Interviewer: The target is phosphohistidine phosphatase from Nocardiopsaceae.

Its sequence is: MTKRLIVLRHAQAEPLIDGSDHERALTPEGRDQARAAGATLASAGALPDHVVCSTALRARQTLESAVEAAGRIPDPDYERDLYGADVSAALEVVSRTDPDVETLLIVGHNPTMAQLVAAFMPDEPLDSFPTAGLAVIDLEVEWLYAAPGTGAVRLLT

The starting minibinder is: SAIELVKKEAAHAISLIEKIMEKFKGKSPSQQEILAEAIPAVIRRAPRRAEIERRRLASGESSSKKN

The predicted pose of the binder on its target:
């Protein structure tokens, strides 16, 4: 049984002016990017049956706009560990996914989202993973053992 | 027994790590750095997998009932 991991980098956010980085919101352009990502998920037939999203506002808003465009996406689990995660922490989040989940969407931040996608591309370099970047990883293993090289990447953006 | 389950899952994790390392052999320094960050996580998964399996077996489920 092949599991599918979808990786989404949050869309363009406003710069930090004062207050908290965690509460930086999407720009209007960022909302358009997120809607386009949602439309891409729907047209690719890659709608998730589970979502784990960073607690950061820009990640939450990215997901919200993507849901508006894509339609049937389940309510997310919000995961603080995706805010500021390195690749190991992101894989740990993936590893905890319920075995009954077939398609997991994670929404997070660079550099970690780019590094995670690149970890599944040993034969070719990842050139870039932009804001609202979207990749599908067809895993060759159960969620618990998700690790570098254990899947095949399809970049959707 | 619990020890045998851990040994089984450890062997599986080692085999997986060897396959991963072979895929990254001779790859760029940045790819190998990503690998180095992720390998410890794979090592930690064998005890967790063994515990999940132990709890499943303790629940009285027979293997013939699984699809």
């Amino acid at each position: 049984m092949t599991k599918r991991l979808i990786v989404l980098r949050h869309a363009q956010a406003e710069p930090l002016i004062d207050g908290s980085d965690h509460e930086r919101a999407l720009t209007p352009e960022g909302r358009d990017q997120a809607r386009a990502a949602g439309a891409t998920l729907a047209s690719a037939g890659a709608l998730p049956d589970h979502v784990v999203c960073s607690t950061a506002l820009r990640a939450r808003q990215t997901l919200e706009s993507a849901v508006e465009a894509a339609g049937r996406i389940p309510d997310p689990d919000y995961e603080r560990d995706l805010y500021g995660a390195d690749v190991s922490a992101a894989l740990e989040v993936v590893s905890r996914t319920d075995p009954d989940v077939e398609t997991l969407l994670i929404v997070g931040h660079n550099p970690t989202m780019a590094q995670l996608v690149a970890a599944f591309m040993p034969d070719e370099p990842l050139d870039s993973f932009p804001t609202a970047g979207l990749a599908v990883i067809d895993l060759e293993v159960e969620w618990l053992y998700a690790a570098p090289g254990t899947g095949a990447v399809r970049l959707l953006t | 027994s619990a020890i045998e389950l851990v040994k089984k899952e450890a062997a599986h994790a080692i085999s997986l790590i060897e396959k991963i390392m072979e895929k990254f052999k001779g790859k760029s320094p940045s790819q190998q750095e990503i690998l180095a960050e992720a390998i410890p996580a794979v090592i930690r998964r064998a005890p967790r997998r063994a515990e999940i399996e132990r709890r499943r077996l303790a629940s009285g489920e027979s293997s013939s009932k699984k699809n």

Designer: Every structure and outcome here is a computer prediction, not a measurement.

Interviewer: The first candidate is Q31Y, in the binder's second helix, where Gln31 hydrogen-bonds to the target's backbone at Met121 and Pro122. Is predicted binding diminished?

Designer: Yes, sharply, and no reliable complex emerges. A rigid ring probably cannot reproduce glutamine's hydrogen bonds. The starting design remains our template.

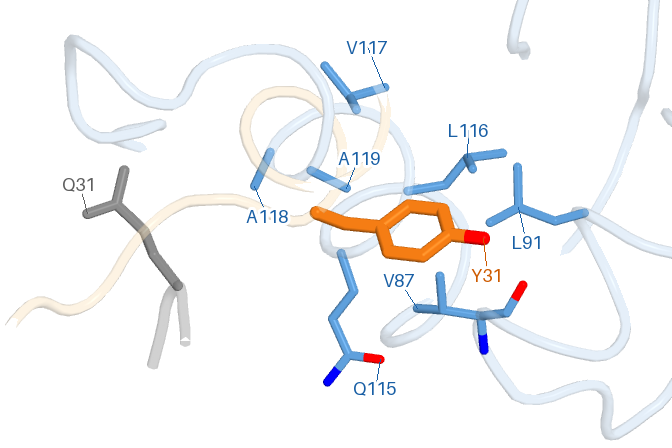
Q31Y overlaid on the earlier pose near target Val87, Gln115 and Ala119, with the old side chain gray, the new one orange and target residues blue. Only one of the repeated predictions is pictured each time, with dashes for its possible hydrogen bonds; only those that persist from model to model count as bonds in the text.

Interviewer: On the same helix, Arg45 forms a salt bridge with target Glu92, hydrogen-bonds to Leu144's backbone and rests against Leu144 and Tyr145. Is R45Y a predicted upgrade or downgrade?

Designer: A large downgrade, with the binder's placement left uncertain. Tyrosine may be too bulky to reach that backbone properly.

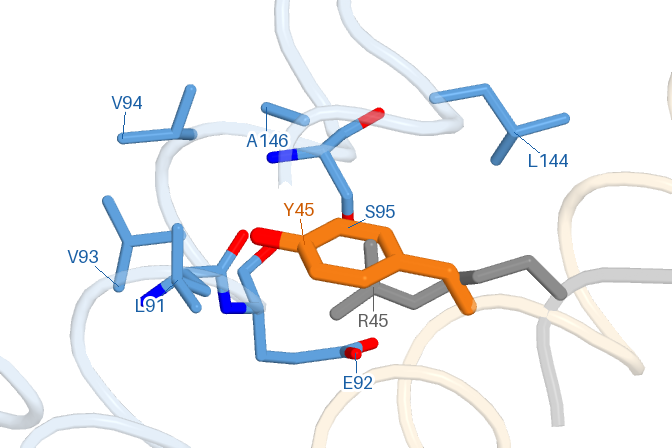
R45Y overlaid on the earlier pose near target Glu92 and Leu144.

Interviewer: Leu35, also in the second helix, has no lasting contact with the target. With L35G, does the modelled binder hold on differently?

Designer: Yes, it loses hold and finds no dependable position. Contacts don't explain that, but glycine may destabilize the helix.

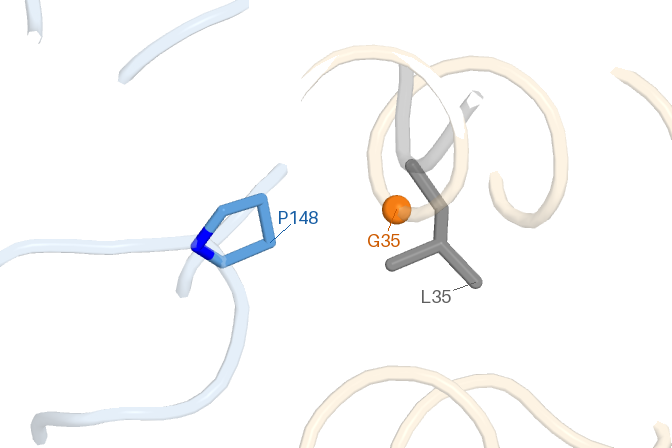
L35G overlaid on the earlier pose near target Pro148.

Interviewer: In the first helix, Leu16 lies against target Tyr145 and Thr150. How does L16M stack up against the template?

Designer: Behind it in predicted binding, without a trustworthy pose. Methionine is also hydrophobic, so leucine's particular shape may matter.

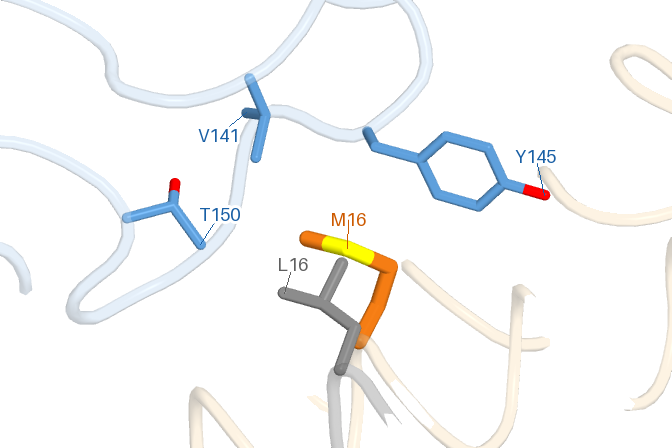
L16M overlaid on the earlier pose near target Val141, Tyr145 and Thr150.

Interviewer: Return to Arg45, which links target Glu92 and Leu144. Predict which way R45I shifts affinity.

Designer: Downward; affinity likely drops, and the docking becomes uncertain. Isoleucine's side chain cannot hydrogen-bond to the target's backbone, which may be the cost.

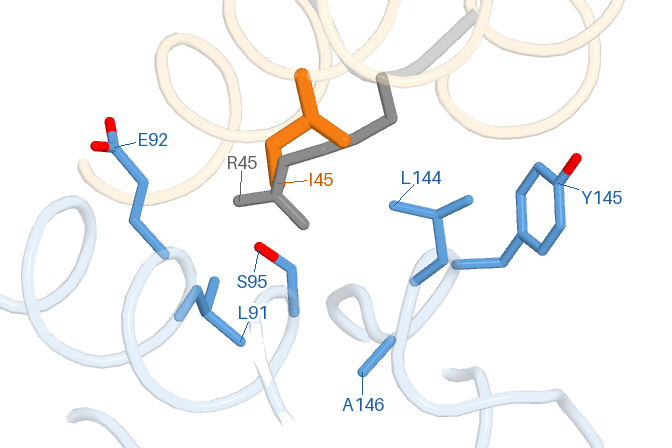
R45I beside target Glu92, Leu144 and Tyr145.

Interviewer: Lys27, in the binder's loop, touches target Pro122, hydrogen-bonds to its backbone and pairs with Asp123. Does K27Q diminish binding?

Designer: No, predicted binding is about the same, although Gln27 makes no persistent contact. Those interactions may be too exposed to water to contribute much. The template keeps lysine.

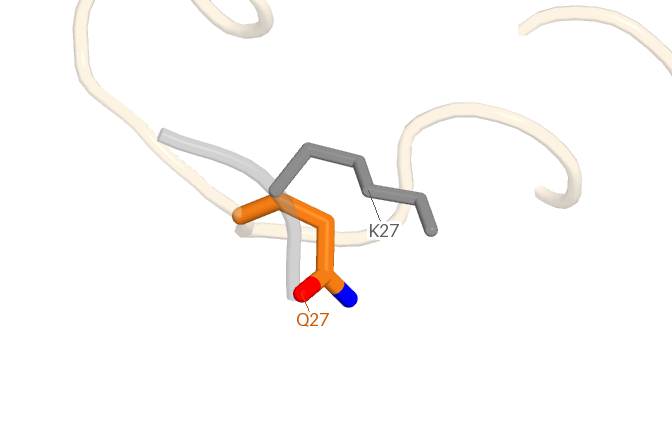
K27Q with the old binder overlaid on the new pose, and no target residue close enough to draw.

Interviewer: Q31A trims the glutamine that bonds to the backbone of target Met121 and Pro122. Upgrade or downgrade?

Designer: A steep predicted downgrade, with no convincing pose. Small and large replacements both fare badly, suggesting that glutamine's reach and hydrogen bonding matter.

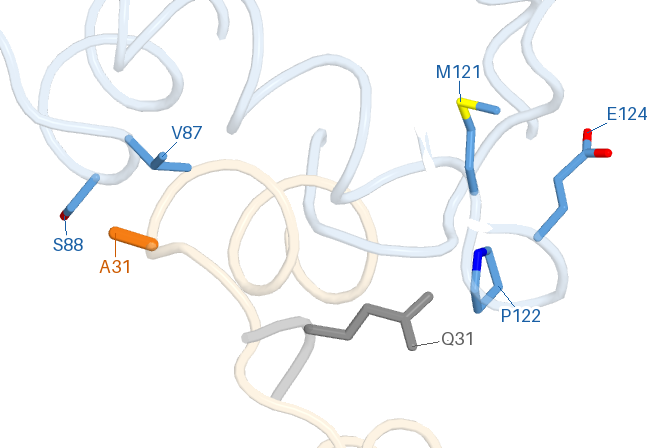
Q31A overlaid on the earlier pose near target Met121 and Pro122.

Interviewer: L35K puts a charge in place of Leu35, which makes no regular target contact. Does the binder's grip change?

Designer: Yes, its predicted grip weakens greatly, and its position is unresolved. Taken with glycine, this suggests leucine supports the binder's own fold, though the contacts cannot confirm it.

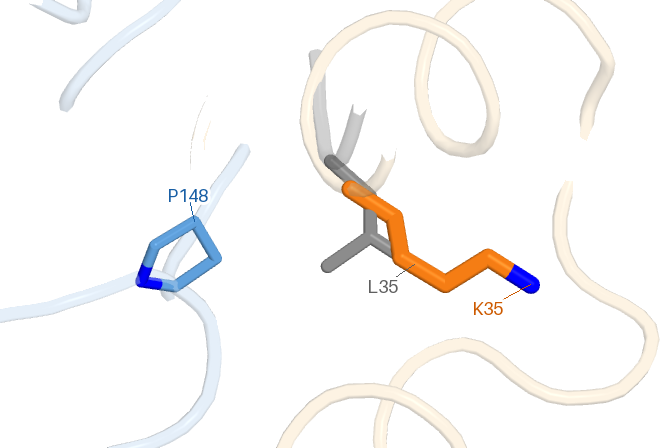
L35K overlaid on the earlier pose near target Pro148.

Interviewer: His12, in the first helix, leans on target Tyr145. How does H12Y compare with the template?

Designer: It comes out ahead in predicted binding. Tyr12 meets the same target tyrosine, and its larger ring probably covers it better. H12Y joins the template.

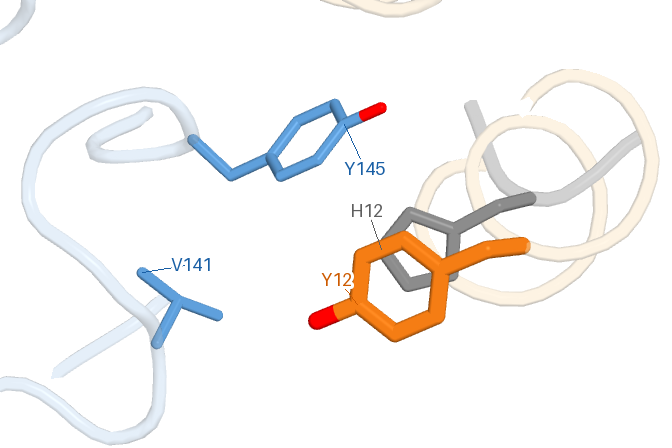
H12Y beside target Val141 and Tyr145.

Interviewer: In that template, Ile20 of the first helix touches target Thr150. Which way should I20M move affinity?

Designer: Upward; predicted affinity rises substantially. Met20 reaches target Ala147 as well as Thr150, and binder Leu16 gains contact with Thr150. Binder Phe24 leaves target Gly149, and binder Arg44 loses a salt bridge to Glu92. A longer, flexible hydrophobic chain seems to fit this loop better. I20M is carried forward.

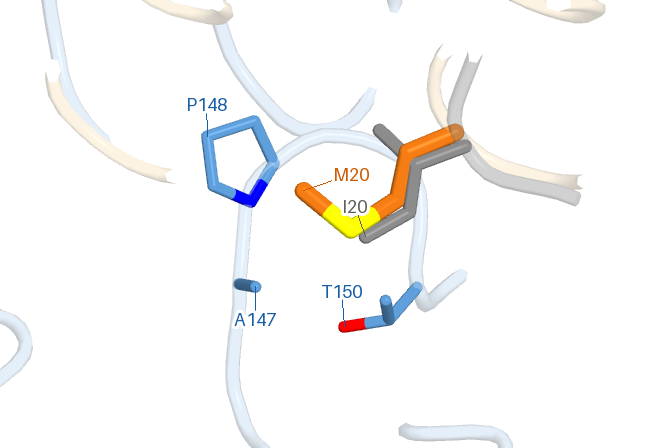
I20M beside target Ala147, Pro148 and Thr150.

Interviewer: Further along that helix, Lys23 pairs with target Glu140, touches Gly149 and hydrogen-bonds to its backbone. Is binding diminished in K23Y?

Designer: Yes, heavily, in the prediction. Tyr23 lies against target Pro122 and Gly149 but loses both polar links. Binder Lys19 takes over Glu140, yet binder Leu16 and Met20 lose contacts. The ring probably disturbs the neighboring fit too.

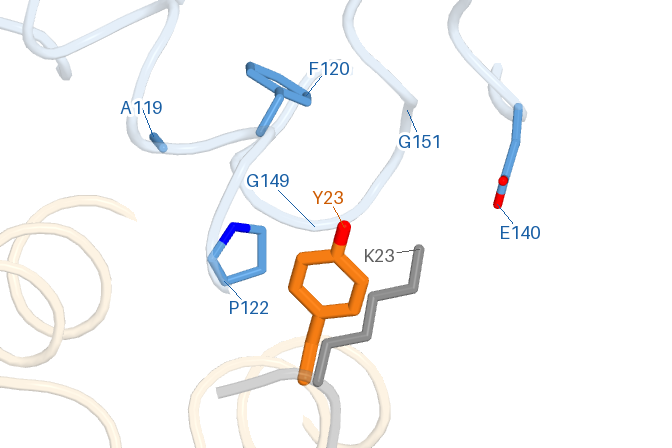
K23Y beside target Pro122, Glu140 and Gly149.

Interviewer: The template's Leu16 now touches target Val141, Tyr145 and Thr150. Is L16N an upgrade or a downgrade?

Designer: A major predicted downgrade. Asn16 only grazes Val141 and Tyr145. A short polar side chain likely leaves this hydrophobic patch poorly covered.

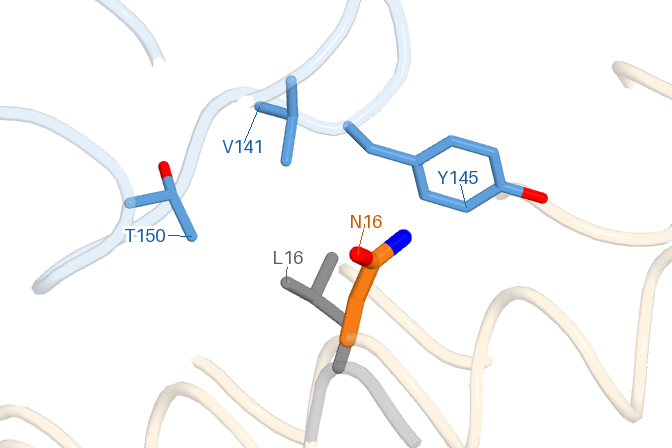
L16N beside target Val141, Tyr145 and Thr150.

Interviewer: Glu37, in the second helix, just brushes target Ser88. If we swap in E37M, does the hold change?

Designer: Yes, the modelled hold is far weaker. Met37 finds target Val87 and Gln115, but the binder shifts, pulling its Leu16 off Val141 and Thr150 and its Met20 off Ala147. The new contacts apparently cost more valuable ones.

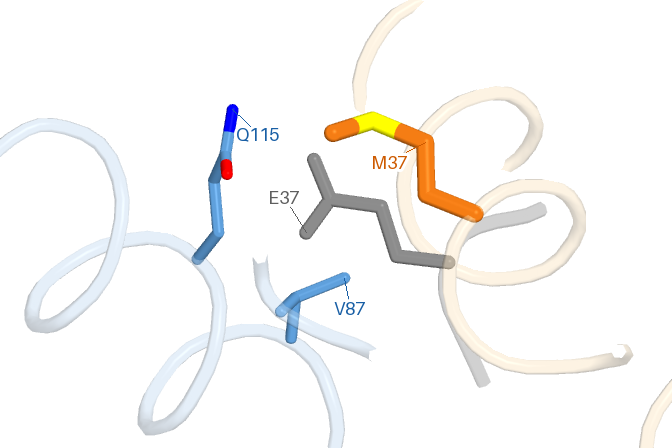
E37M near target Val87 and Gln115, with the old binder overlaid on the new pose.

Interviewer: Binder Tyr12 sits against target Tyr145. Where does Y12F stand relative to the template?

Designer: Roughly level in predicted binding. Phe12 keeps the contact, so the ring probably matters more than the hydroxyl. Tyrosine stays.

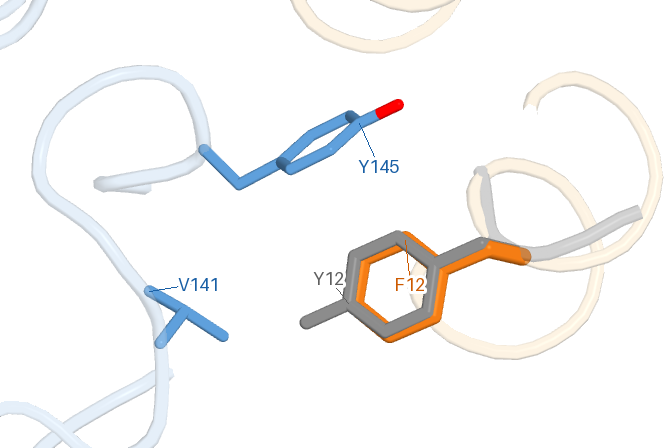
Y12F beside target Val141 and Tyr145.

Interviewer: Binder Arg45 still pairs with target Glu92 and touches Leu144 and Tyr145, and now bonds to the backbone at both Leu144 and Ala146. What direction do you predict for R45E?

Designer: Downward; affinity likely plunges, and no credible pose remains. Glutamate may be repelled by Glu92, and it cannot donate hydrogen bonds to backbone carbonyls.

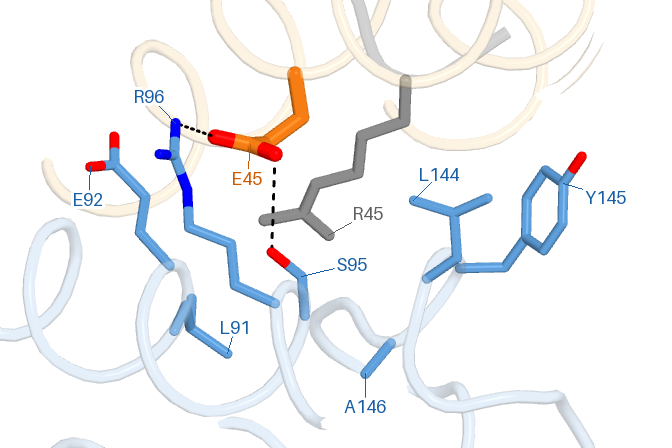
R45E beside target Glu92, Leu144 and Ala146.

Interviewer: A helical turn later, Arg49 forms a salt bridge with target Glu142 and lies along Leu144 and Tyr145. Does R49I diminish binding?

Designer: Yes, predicted binding falls a long way. Ile49 keeps Leu144 and Tyr145 but not the salt bridge. Binder Glu9 loses its hydrogen bond to Tyr145, and binder Leu16 leaves Val141 and Tyr145. That wider loosening may matter more than the charge.

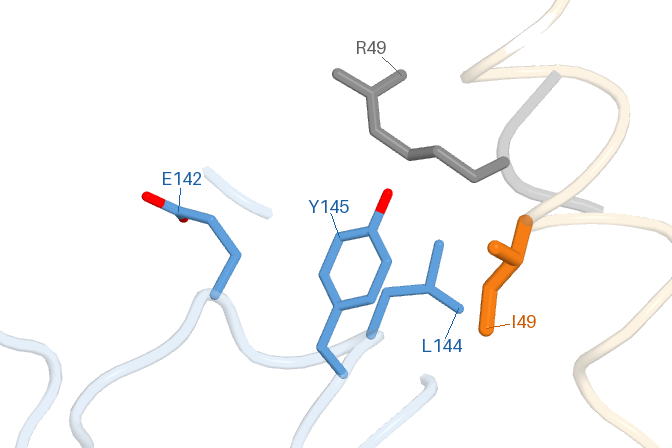
R49I beside target Glu142, Leu144 and Tyr145.

Interviewer: L16V shortens the leucine spanning target Val141, Tyr145 and Thr150. Is that a step up or down?

Designer: A predicted step down. Val16 retains only Tyr145, while binder Lys23 loses its polar links to Glu140 and Gly149. With the methionine and asparagine results, this suggests the patch needs leucine's length and shape as well as its hydrophobicity.

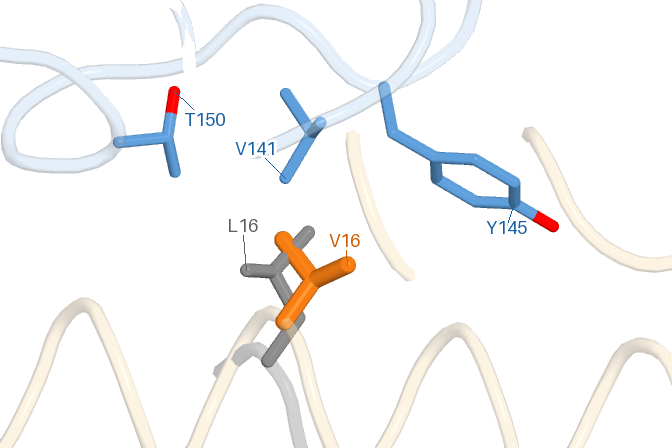
L16V beside target Val141, Tyr145 and Thr150.

Interviewer: Binder Met20 nestles against target Ala147 and Thr150. Does M20R hold on any differently?

Designer: Yes, it is predicted to lose much of its hold. The binder moves, with Arg20 touching target Gly149 and bonding to Met121's backbone. Binder Tyr12 and Leu16 come off Tyr145, and binder Glu9 ends up near the like-charged target Glu142. Methionine's niche probably cannot accommodate a charge.

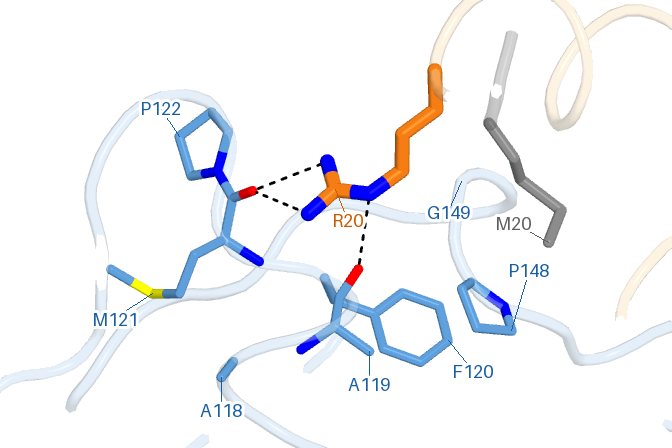
M20R near target Met121, Pro148 and Gly149, with the old binder overlaid on the new pose.

Interviewer: R45N replaces the arginine that pairs with target Glu92, touches Tyr145 and bonds to the backbone of Leu144 and Ala146. How does it stack up against the template?

Designer: Ahead of it in predicted binding, so R45N is kept. Asn45 touches Leu144 and retains the hydrogen bond to its backbone. Its salt bridge is gone, as is that of binder Arg49 to Glu142. Since tyrosine, isoleucine and glutamate all fared worse here, I infer that a well-placed hydrogen-bond donor matters more than positive charge. The contacts don't show why asparagine beats arginine.

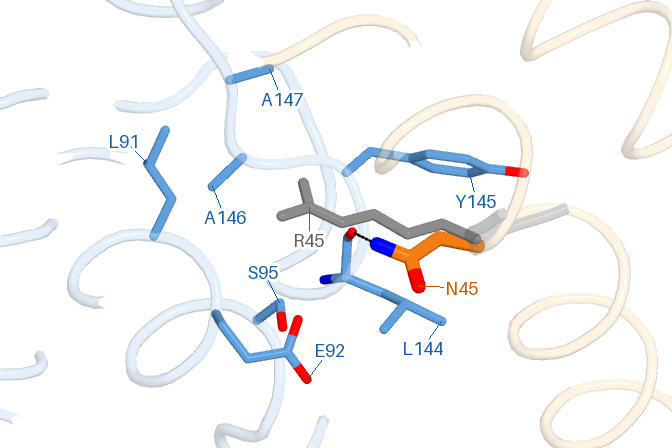
R45N beside target Glu92, Leu144 and Tyr145.

Interviewer: Which design is best overall?

Designer: The one carrying H12Y+I20M+R45N. It is predicted to bind far better than the starting design, with a confidently modelled interface.

Its sequence is: SAIELVKKEAAYAISLIEKMMEKFKGKSPSQQEILAEAIPAVIRNAPRRAEIERRRLASGESSSKKN

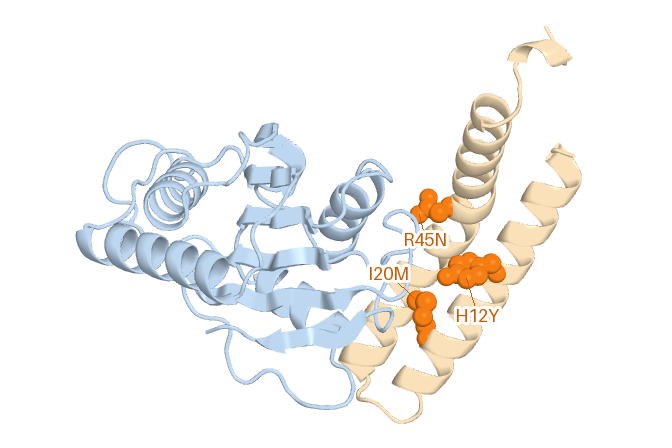
The final complex, with the target pale blue, the binder pale orange and the side chains that differ from the start as orange spheres.

Interviewer: What does this target want from a binder?

Designer: The predictions favor close hydrophobic coverage of the target's loop from Val141 to Thr150. On the binder, that means tyrosine or phenylalanine at 12 against Tyr145, leucine at 16 across Val141, Tyr145 and Thr150, and methionine at 20 against Ala147 and Thr150.

Around that patch they favor specific polar side chains: Lys23 for target Glu140 and Gly149, Gln31 for the backbone at Pro122, Asn45 for the backbone at Leu144, and Arg49 lying along Glu142, Leu144 and Tyr145. Salt bridges seem dispensable at binder positions 27 and 45.

They argue against a short or polar residue at 16, arginine at 20, and tyrosine or purely hydrophobic replacements at those polar anchors. They also disfavor an acid at 45, facing target Glu92, and methionine at 37, which displaces the binder. And they favor keeping binder Leu35, even without a lasting target contact, probably because it supports the fold that presents the other side chains.